The target is a MoaD/ThiS family protein from a Candidatus Bathyarchaeota archaeon. The site spans a short helix, the loop after it, neighbouring strands and part of another helical segment.

Target sequence: MMKITIKFYGIAYDKTGNREWRQELDEKTTIKLLLEKIVTKYPALGELVYGRDKKMLDYLAISINNRDILGLNGFNTVLHDGDMVFIMPPIGGG

The starting binder was an antibody Fv: VH: DVQLVESGGGLVQPGGSRKLSCAASGFTISSNNMHWVRQAPEKGLEWVAYINRYDGDTYYADTVKGRFTISRDNPKNTLFLQMTSLRSEDTAMYYCARASYSDPEDLEIMDVWGAGTTVTVSS VL: DIQLTQSPASLAVSLGQRVTISCRASESLSDFGTNVLQWYQQKPGQPPKLLIYAASTLQSGVPARFSGSGSGTDFSLNIHPVEEDDIAMYFCQQTYVLPRTFGGGTKLEIK

Predicted starting complex, target first:
């Protein structure tokens, strides 16, 4: 089991009411699977995560330890024990 | 002039029901997360429930889950708390509160409170 | 759930003196240097009124004699100089997670 900390900012904090959610997950859990668990717990994030056209990353930015998953393996990025996952509005280029 | 006014309190027997209202003026109630917070006689404050401004999703304290329902009527600019299966420990002053988010910290704060309405659950 | 423990439960001071009210959280309220803690004042027969947010930022219209400090799990509300208008209950609150929780309150009286 891995211990993961999820942090919510902006609209994600507004919709969930929480800055932080701590989870124990099976080894080799990916971001894709984590997001499924998050939406199960917080259905209000479903429209932001999956949207009508399934372009999740258009509405929320997801990073692991200050690195955007778009610079990693996207949805297939594997989590490790102690990872901190940030869920927040997209940060503009710059 | 932002104001919240609660009503609908009173004396109720255990197992009974009550619907509280909170009329908002000076702002649009659907623009903010709205909370109910209660205060038992000579006790502290206990958060009861809130309704999310985006989708109308609702959240409840464990002490009231399954018994209380928060809702709103946006055309009437009014928040509600439907209470059922009331117990003596539900006796309290019930406040509605408006939440805003601080800038730049983005922290939820309860920046406007109503004067409250008292619910007394007694045999 | 995050519990908030306030001390003292009550106190009485003379006008012009300094008051310090403590709030201790059962878990850290720090979020990368931002402390997710508020202070409220509740005068007799009135609802709570927001005084301080983010541990130390005064809400608009609050006199400068109120100040907040602390981080992580230990926080303080300071009132100096105390005025008669400050007779009230004071509550800390966290909005880090649900359920929202409040401290047990501190009653301030003037001798």
């Amino acid at each position: 089991m891995m211990k993961i900390t999820i942090k919510f900012y902006g609209i994600a904090y507004d919709k969930t009411g929480n800055r932080e959610w701590r989870q124990e997950l099976d080894e080799k859990t990916t971001i894709k699977l984590l997001l499924e668990k998050i939406v199960t717990k917080y259905p209000a994030l479903g429209e932001l995560v999956y949207g009508r056209d399934k372009k999740m990353l258009d509405y929320l930015a997801i990073s692991i330890n200050n690195r955007d998953i778009l610079g990693l393996n996207g949805f297939n990025t594997v989590l490790h024990d102690g990872d901190m996952v940030f869920i927040m509005p997209p940060i503009g280029g710059g | 002039d932002v104001q919240l006014v609660e009503s609908g309190g009173g004396l109720v027997q255990p197992g009974g029901s009550r619907k509280l209202s909170c009329a908002a003026s000076g702002f649009t109630i659907s623009s903010n997360n709205m909370h109910w917070v209660r205060q038992a006689p000579e006790k502290g404050l206990e958060w009861v429930a809130y309704i999310n401004r985006y989708d109308g999703d609702t959240y409840y304290a464990d002490t009231v889950k399954g018994r209380f329902t928060i809702s709103r009527d946006n055309p009437k600019n009014t928040l509600f708390l439907q209470m059922t299966s009331l117990r003596s420990e539900d006796t309290a002053m019930y406040y509605c509160a408006r939440a805003s988010y601080s800038d730049p910290e983005d922290l939820e704060i309860m920046d406007v409170w109503g004067a409250g309405t008292t619910v007394t659950v007694s045999s | 759930d995050i519990q908030l423990t306030q001390s003292p439960a009550s106190l009485a001071v003379s006008l012009g003196q300094r008051v310090t009210i403590s709030c201790r959280a059962s878990e850290s309220l720090s979020d990368f240097g931002t402390n997710v803690l508020q202070w409220y004042q509740q005068k007799p027969g009135q609802p709570p009124k927001l005084l301080i947010y983010a541990a130390s930022t005064l809400q608009s219209g609050v006199p400068a004699r109120f100040s907040g400090s602390g981080s992580g799990t230990d926080f303080s509300l300071n009132i100096h100089p105390v005025e008669e208008d400050d007779i009230a209950m004071y509550f800390c609150q966290q909005t880090y997670v649900l359920p929202r929780t409040f401290g047990g309150g501190t009653k301030l009286e003037i001798k």

All structures and changes in binding here were computed, not measured. Numbering is sequential along each chain. Binder residues are marked heavy-chain or light-chain, and unmarked ones are the target's. Each design was built on the best so far, called the reference.

With heavy-chain D106L, the Fv was predicted to bind far worse. This CDR-H3 aspartate had hydrogen-bonded to the G10 backbone. Leucine kept the main-chain bond to R19 but had no polar group to offer G10, which probably contributed to the loss.

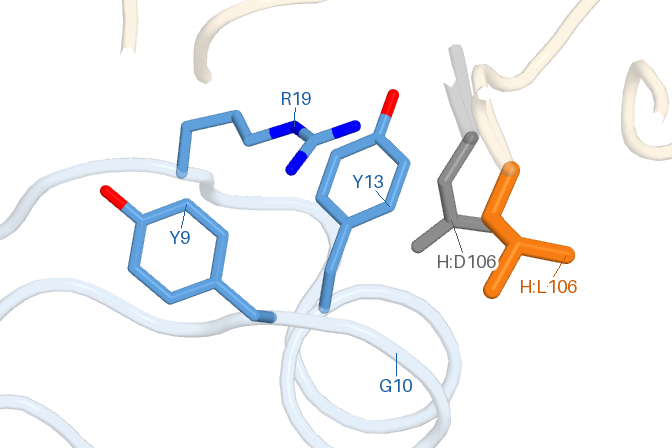
Heavy-chain D106L beside Y9, G10, Y13 and R19, with the old side chain gray, the new one orange and target residues blue. Dashes in these pictures mark polar contacts in a single prediction; the text counts only contacts that most of the models share.

The light-chain D31V plus V97T variant was modelled as far less able to bind. In CDR-L1, valine lay against Y9 and R19 but gave up the aspartate's salt bridges to K7 and R19 and its hydrogen bond to Y9. In CDR-L3, threonine only grazed N18, where valine had packed. The lost charge is a plausible cause, though the mutations were not separated.

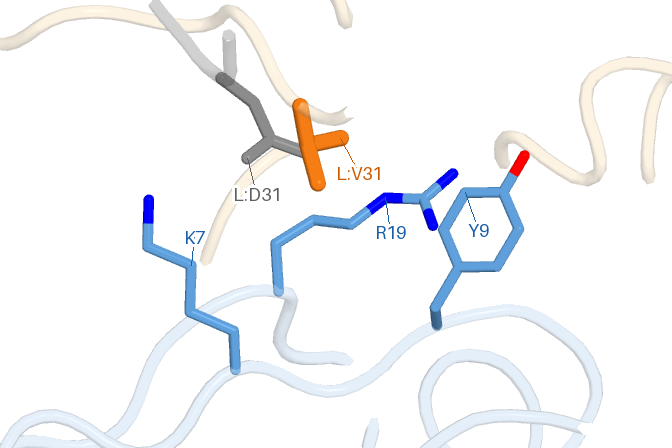
Light-chain D31V with K7, Y9 and R19.

Heavy-chain Y50G reduced predicted engagement relative to the reference. This CDR-H2 tyrosine only brushed the stretch from D14 to G17, and glycine made no lasting contact. Heavy-chain N33 also lost its hydrogen bond to D14, so the ring may have supported its neighbours.

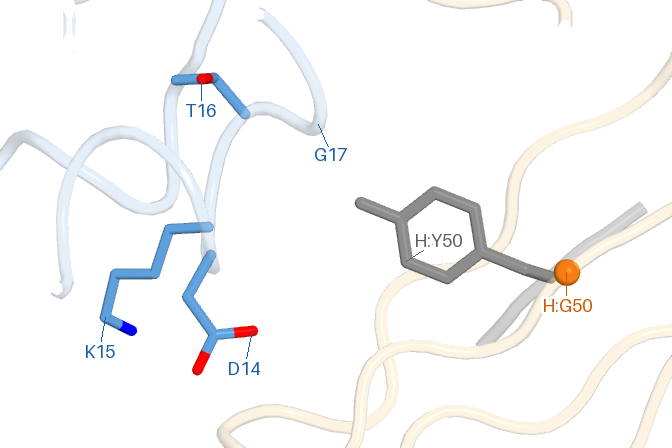
Heavy-chain Y50G with D14, K15, T16 and G17.

With light-chain D31W in place, computed binding was weaker. Tryptophan spread across K7, F8, Y9 and R19, but the aspartate's salt bridges and hydrogen bond disappeared, as did CDR-H3 bonds to G10 and R19. Extra surface apparently could not replace an acid on this basic patch.

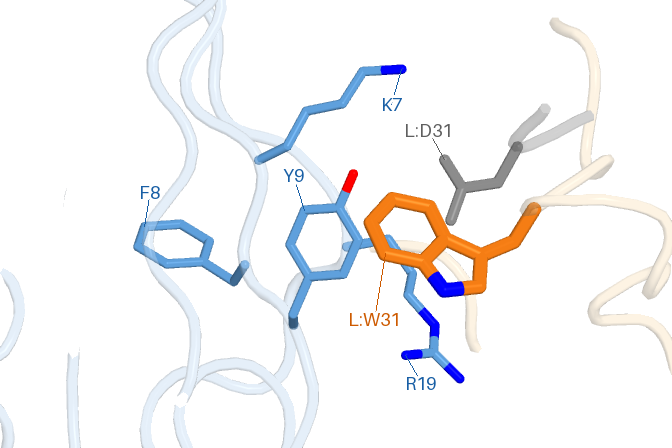
Light-chain D31W with K7, F8, Y9 and R19.

Against heavy-chain E105V plus E108Q, the reference was predicted to be much the better binder. Both mutations removed negative charge from CDR-H3. Valine kept the backbone bond to R19, while glutamine stayed against Y13 but lost its backbone bond there. Heavy-chain D106 let go of G10 and R19 and sat near the like-charged D14, suggesting an unfavourable shift of the loop.

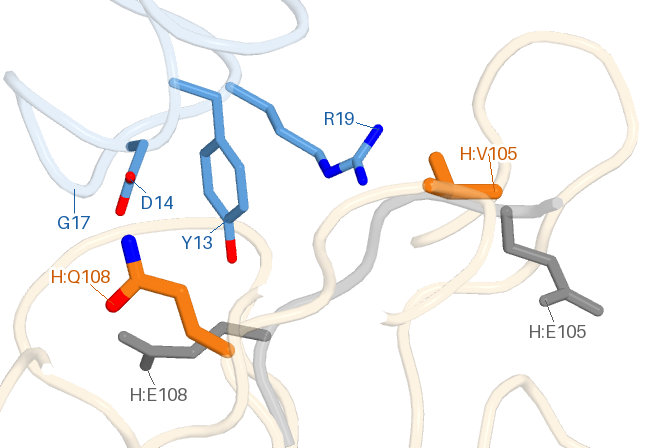
Heavy-chain E105V and E108Q with Y13, D14, G17 and R19.

The light-chain R100D form was expected to grip far less tightly. This CDR-L3 arginine had rested on G17 and hydrogen-bonded to its backbone, a donor role that aspartate cannot fill. The variant could not be placed reliably on the target, so its contacts are unknown.

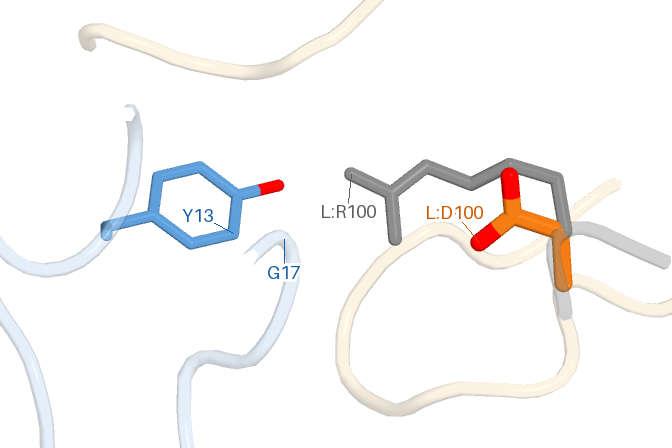
Light-chain R100D with Y13 and G17.

Once heavy-chain N33A was made, the Fv was predicted to bind far worse. Alanine removed this CDR-H1 position's hydrogen bond to D14. Heavy-chain N52 also lost its bond to D14, and heavy-chain D106 its bonds to G10 and R19, so the asparagine may have helped organise the adjacent loops.

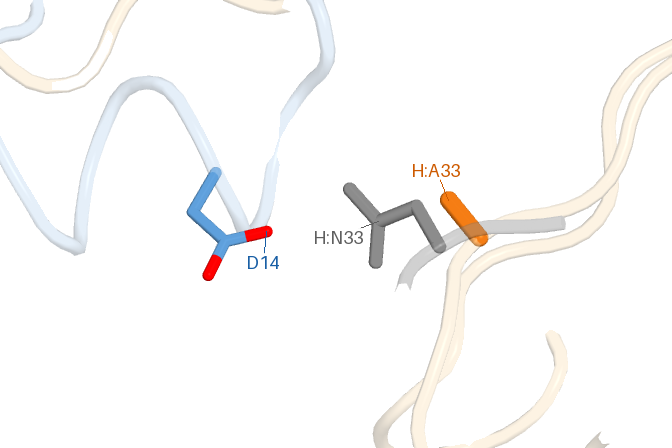
Heavy-chain N33A with D14.

Light-chain D31E left the modelled Fv less able to bind. Glutamate reproduced the salt bridges to K7 and R19 and the contacts with Y9, so its own interactions do not explain the result. Light-chain R100 stopped packing against G17, hinting that the longer acid nudged the light chain.

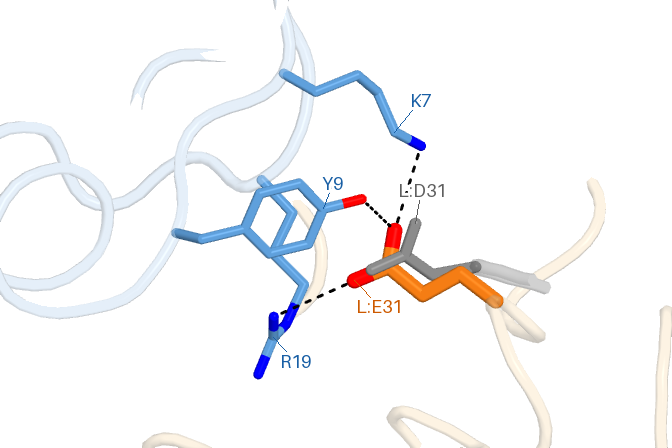
Light-chain D31E with K7, Y9 and R19.

Heavy-chain D57T plus E105V improved predicted engagement, and this design became the reference. In CDR-H2, threonine skimmed P43 where aspartate had skimmed A44, and nearby heavy-chain D55 gained a hydrogen bond to the A44 backbone. In CDR-H3, valine traded a backbone bond to R19 for packing against G10. Neither mutation can take sole credit, but the valine was tolerable here, which casts suspicion on heavy-chain E108Q in the earlier pair.

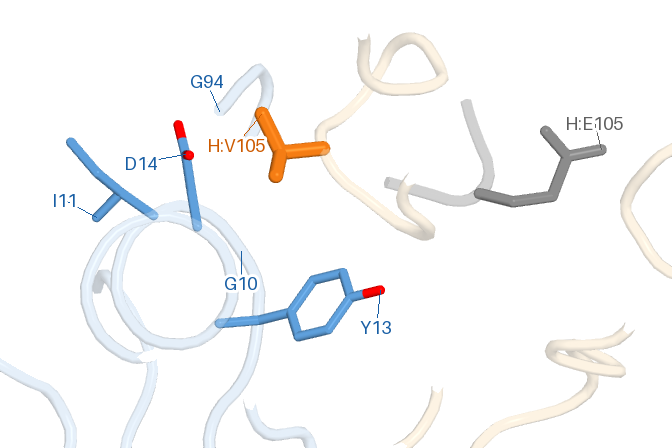
Heavy-chain E105V with G10, I11, Y13 and D14, the old binder laid onto the new pose.

With light-chain V36A added, computed binding was stronger, and the mutation was carried into the reference. This CDR-L1 valine had only glancing contact with Y13 and R19, and alanine had none that persisted. Heavy-chain Y59 gained a bond to the K41 backbone, heavy-chain Y101 settled against G10, and light-chain D31 exchanged its R19 salt bridge for packing. The smaller side chain perhaps let the Fv seat more comfortably.

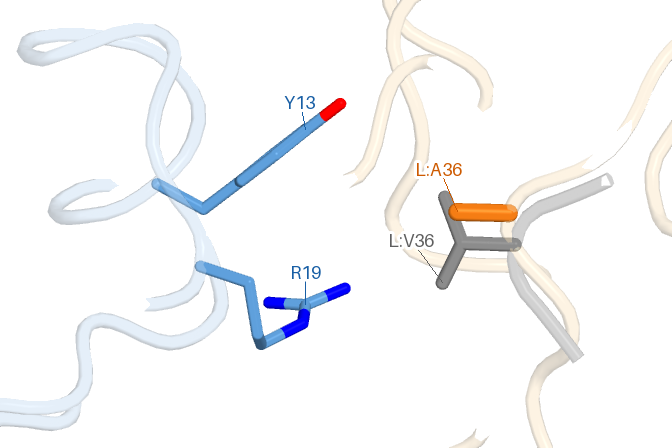
Light-chain V36A with Y13 and R19.

Heavy-chain Y50E plus R53K was far outperformed by the reference in predicted binding. Within CDR-H2, lysine preserved the arginine's salt bridge to D14, while glutamate lost the tyrosine's faint contact with T16 and G17. Light-chain L98 also came away from G17. This fits a supporting role for the ring, although the lysine may share the blame.

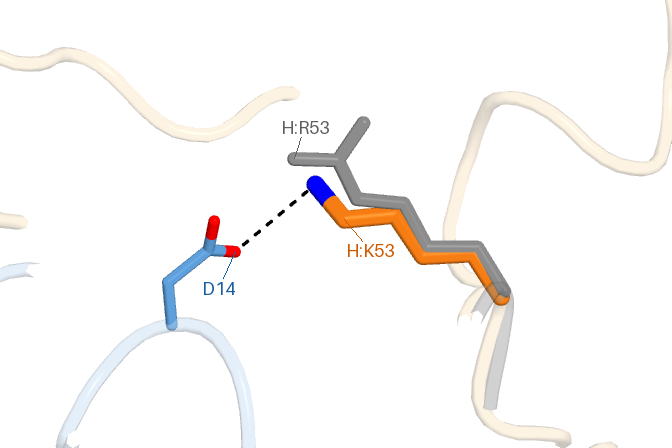
Heavy-chain R53K with D14.

The light-chain L98N plus R100N form was expected to hold the target far less tightly. The leucine had covered G17 and N18, and the arginine had bonded to the G17 backbone. No dependable arrangement emerged, but asparagines plausibly lacked both the leucine's nonpolar surface and the arginine's reach.

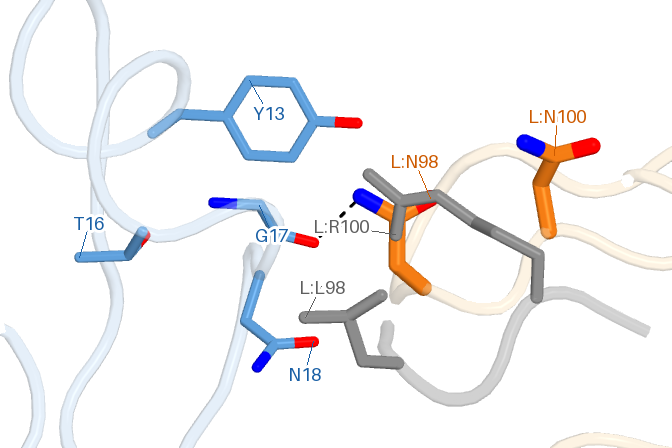
Light-chain L98N and R100N with Y13, T16, G17 and N18.

Given heavy-chain V105F and light-chain T95S, the Fv was predicted to bind about equally well, and the reference stayed. The valine had no stable target contact by this stage, and phenylalanine merely brushed R19. In CDR-L3, serine kept the threonine's bond to Y13, which runs through the binder's backbone.

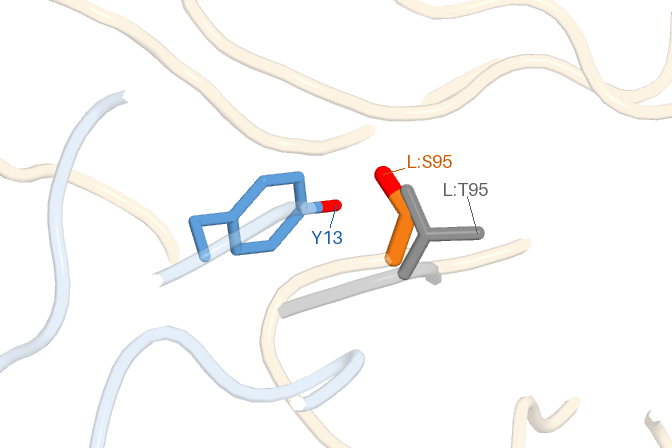
Light-chain T95S with Y13.

The heavy-chain L107E variant was modelled as less able to bind. The CDR-H3 leucine had scarcely reached Y13 and R19, whereas glutamate formed a salt bridge to R19. However, heavy-chain D106 lost its G10 bond and the R19 salt bridge it had by then acquired. The adjacent acids seemingly competed for the same arginine.

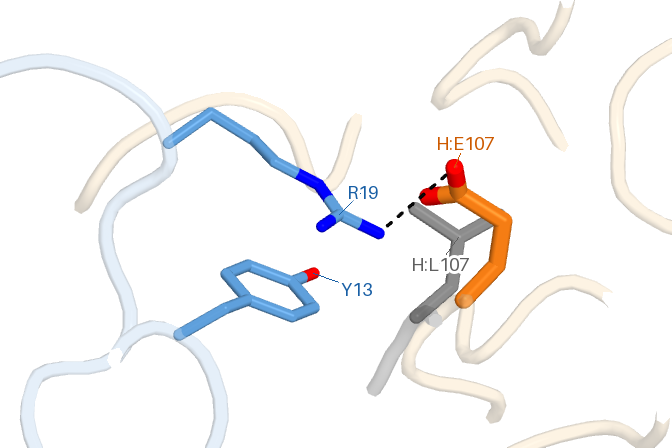
Heavy-chain L107E with Y13 and R19.

Heavy-chain D55M with light-chain L98N lowered predicted engagement. Methionine lay against P43 and A44 but could not keep the aspartate's bond to the A44 backbone. Asparagine retained the main-chain bond to N18 without the leucine's packing over G17 and N18. Either loss could have mattered.

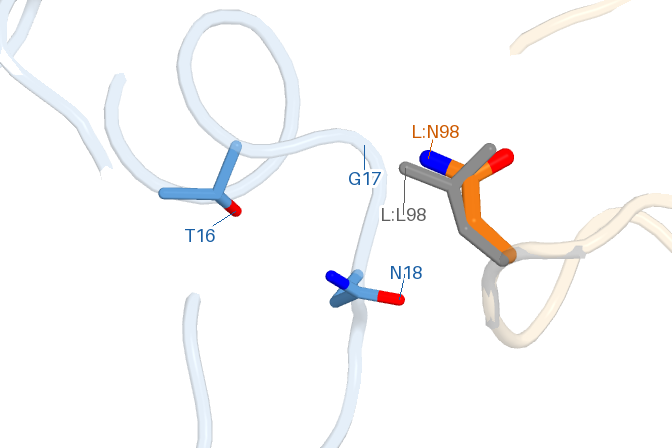
Light-chain L98N with T16, G17 and N18.

With heavy-chain D106G in place, computed binding was weaker. The backbone bond to R19 survived, but the salt bridge to R19 and the hydrogen bond to G10 went. Together with the earlier leucine, this points to the carboxylate as the useful feature.

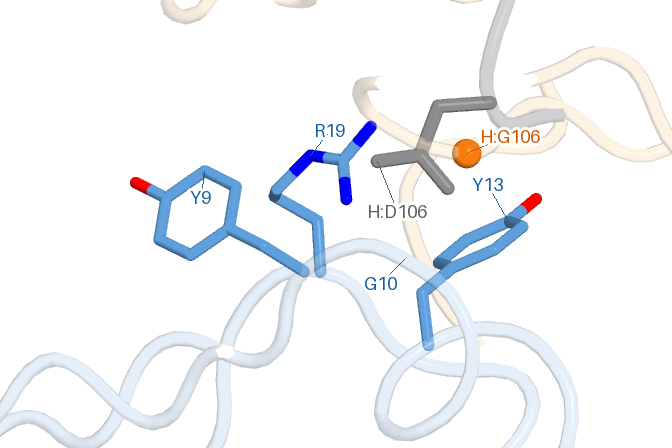
Heavy-chain D106G with Y9, G10, Y13 and R19.

Against light-chain T95Y, the reference remained the better predicted binder. Tyrosine kept the backbone bond to Y13, but heavy-chain contacts were reshuffled: heavy-chain N33 regained D14, while heavy-chain Y59 lost K41 and heavy-chain D106 lost its backbone bond to R19. Since serine was tolerated, bulk was the likely problem.

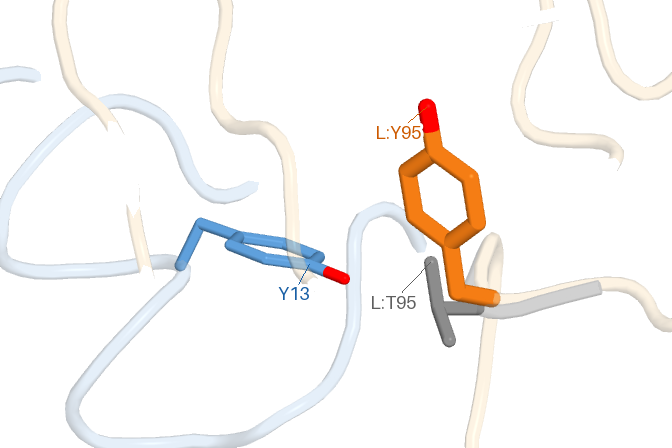
Light-chain T95Y with Y13.

The best design overall carried heavy-chain D57T and E105V with light-chain V36A. It was predicted to bind far better than the start, with a confidently modelled interface.

Its sequence: VH: DVQLVESGGGLVQPGGSRKLSCAASGFTISSNNMHWVRQAPEKGLEWVAYINRYDGTTYYADTVKGRFTISRDNPKNTLFLQMTSLRSEDTAMYYCARASYSDPVDLEIMDVWGAGTTVTVSS VL: DIQLTQSPASLAVSLGQRVTISCRASESLSDFGTNALQWYQQKPGQPPKLLIYAASTLQSGVPARFSGSGSGTDFSLNIHPVEEDDIAMYFCQQTYVLPRTFGGGTKLEIK

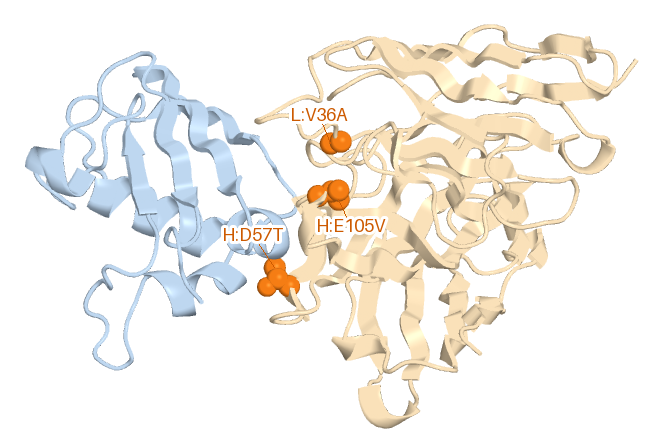
The final complex, target pale blue and binder pale orange, with heavy-chain D57T and E105V and light-chain V36A as orange spheres.

For this target, the predictions favour short acids facing the basic patch: light-chain D31 at K7 and Y9, and heavy-chain D106 at G10 and R19. On the helix, heavy-chain R53 and Y54 supplied a positive charge and a hydrogen bond for D14, while heavy-chain Y101 and E108 lay against Y13. The G17 and N18 loop appeared to want nonpolar cover from light-chain L98 and a long hydrogen-bond donor at light-chain R100, with light-chain Y96 pairing backbone to backbone with R19. Polar heavy-chain D55 and Y59 reached the backbone at A44 and K41.

The predictions also favour keeping heavy-chain N33 and Y50, despite little direct contact in the best design, and small side chains at light-chain positions 36 and 95. They argue against lengthening or neutralising light-chain D31, removing the acid of heavy-chain D106, or adding a rival acid beside it. The predicted gains came from modest changes next to the main contacts, with the anchoring side chains left in place.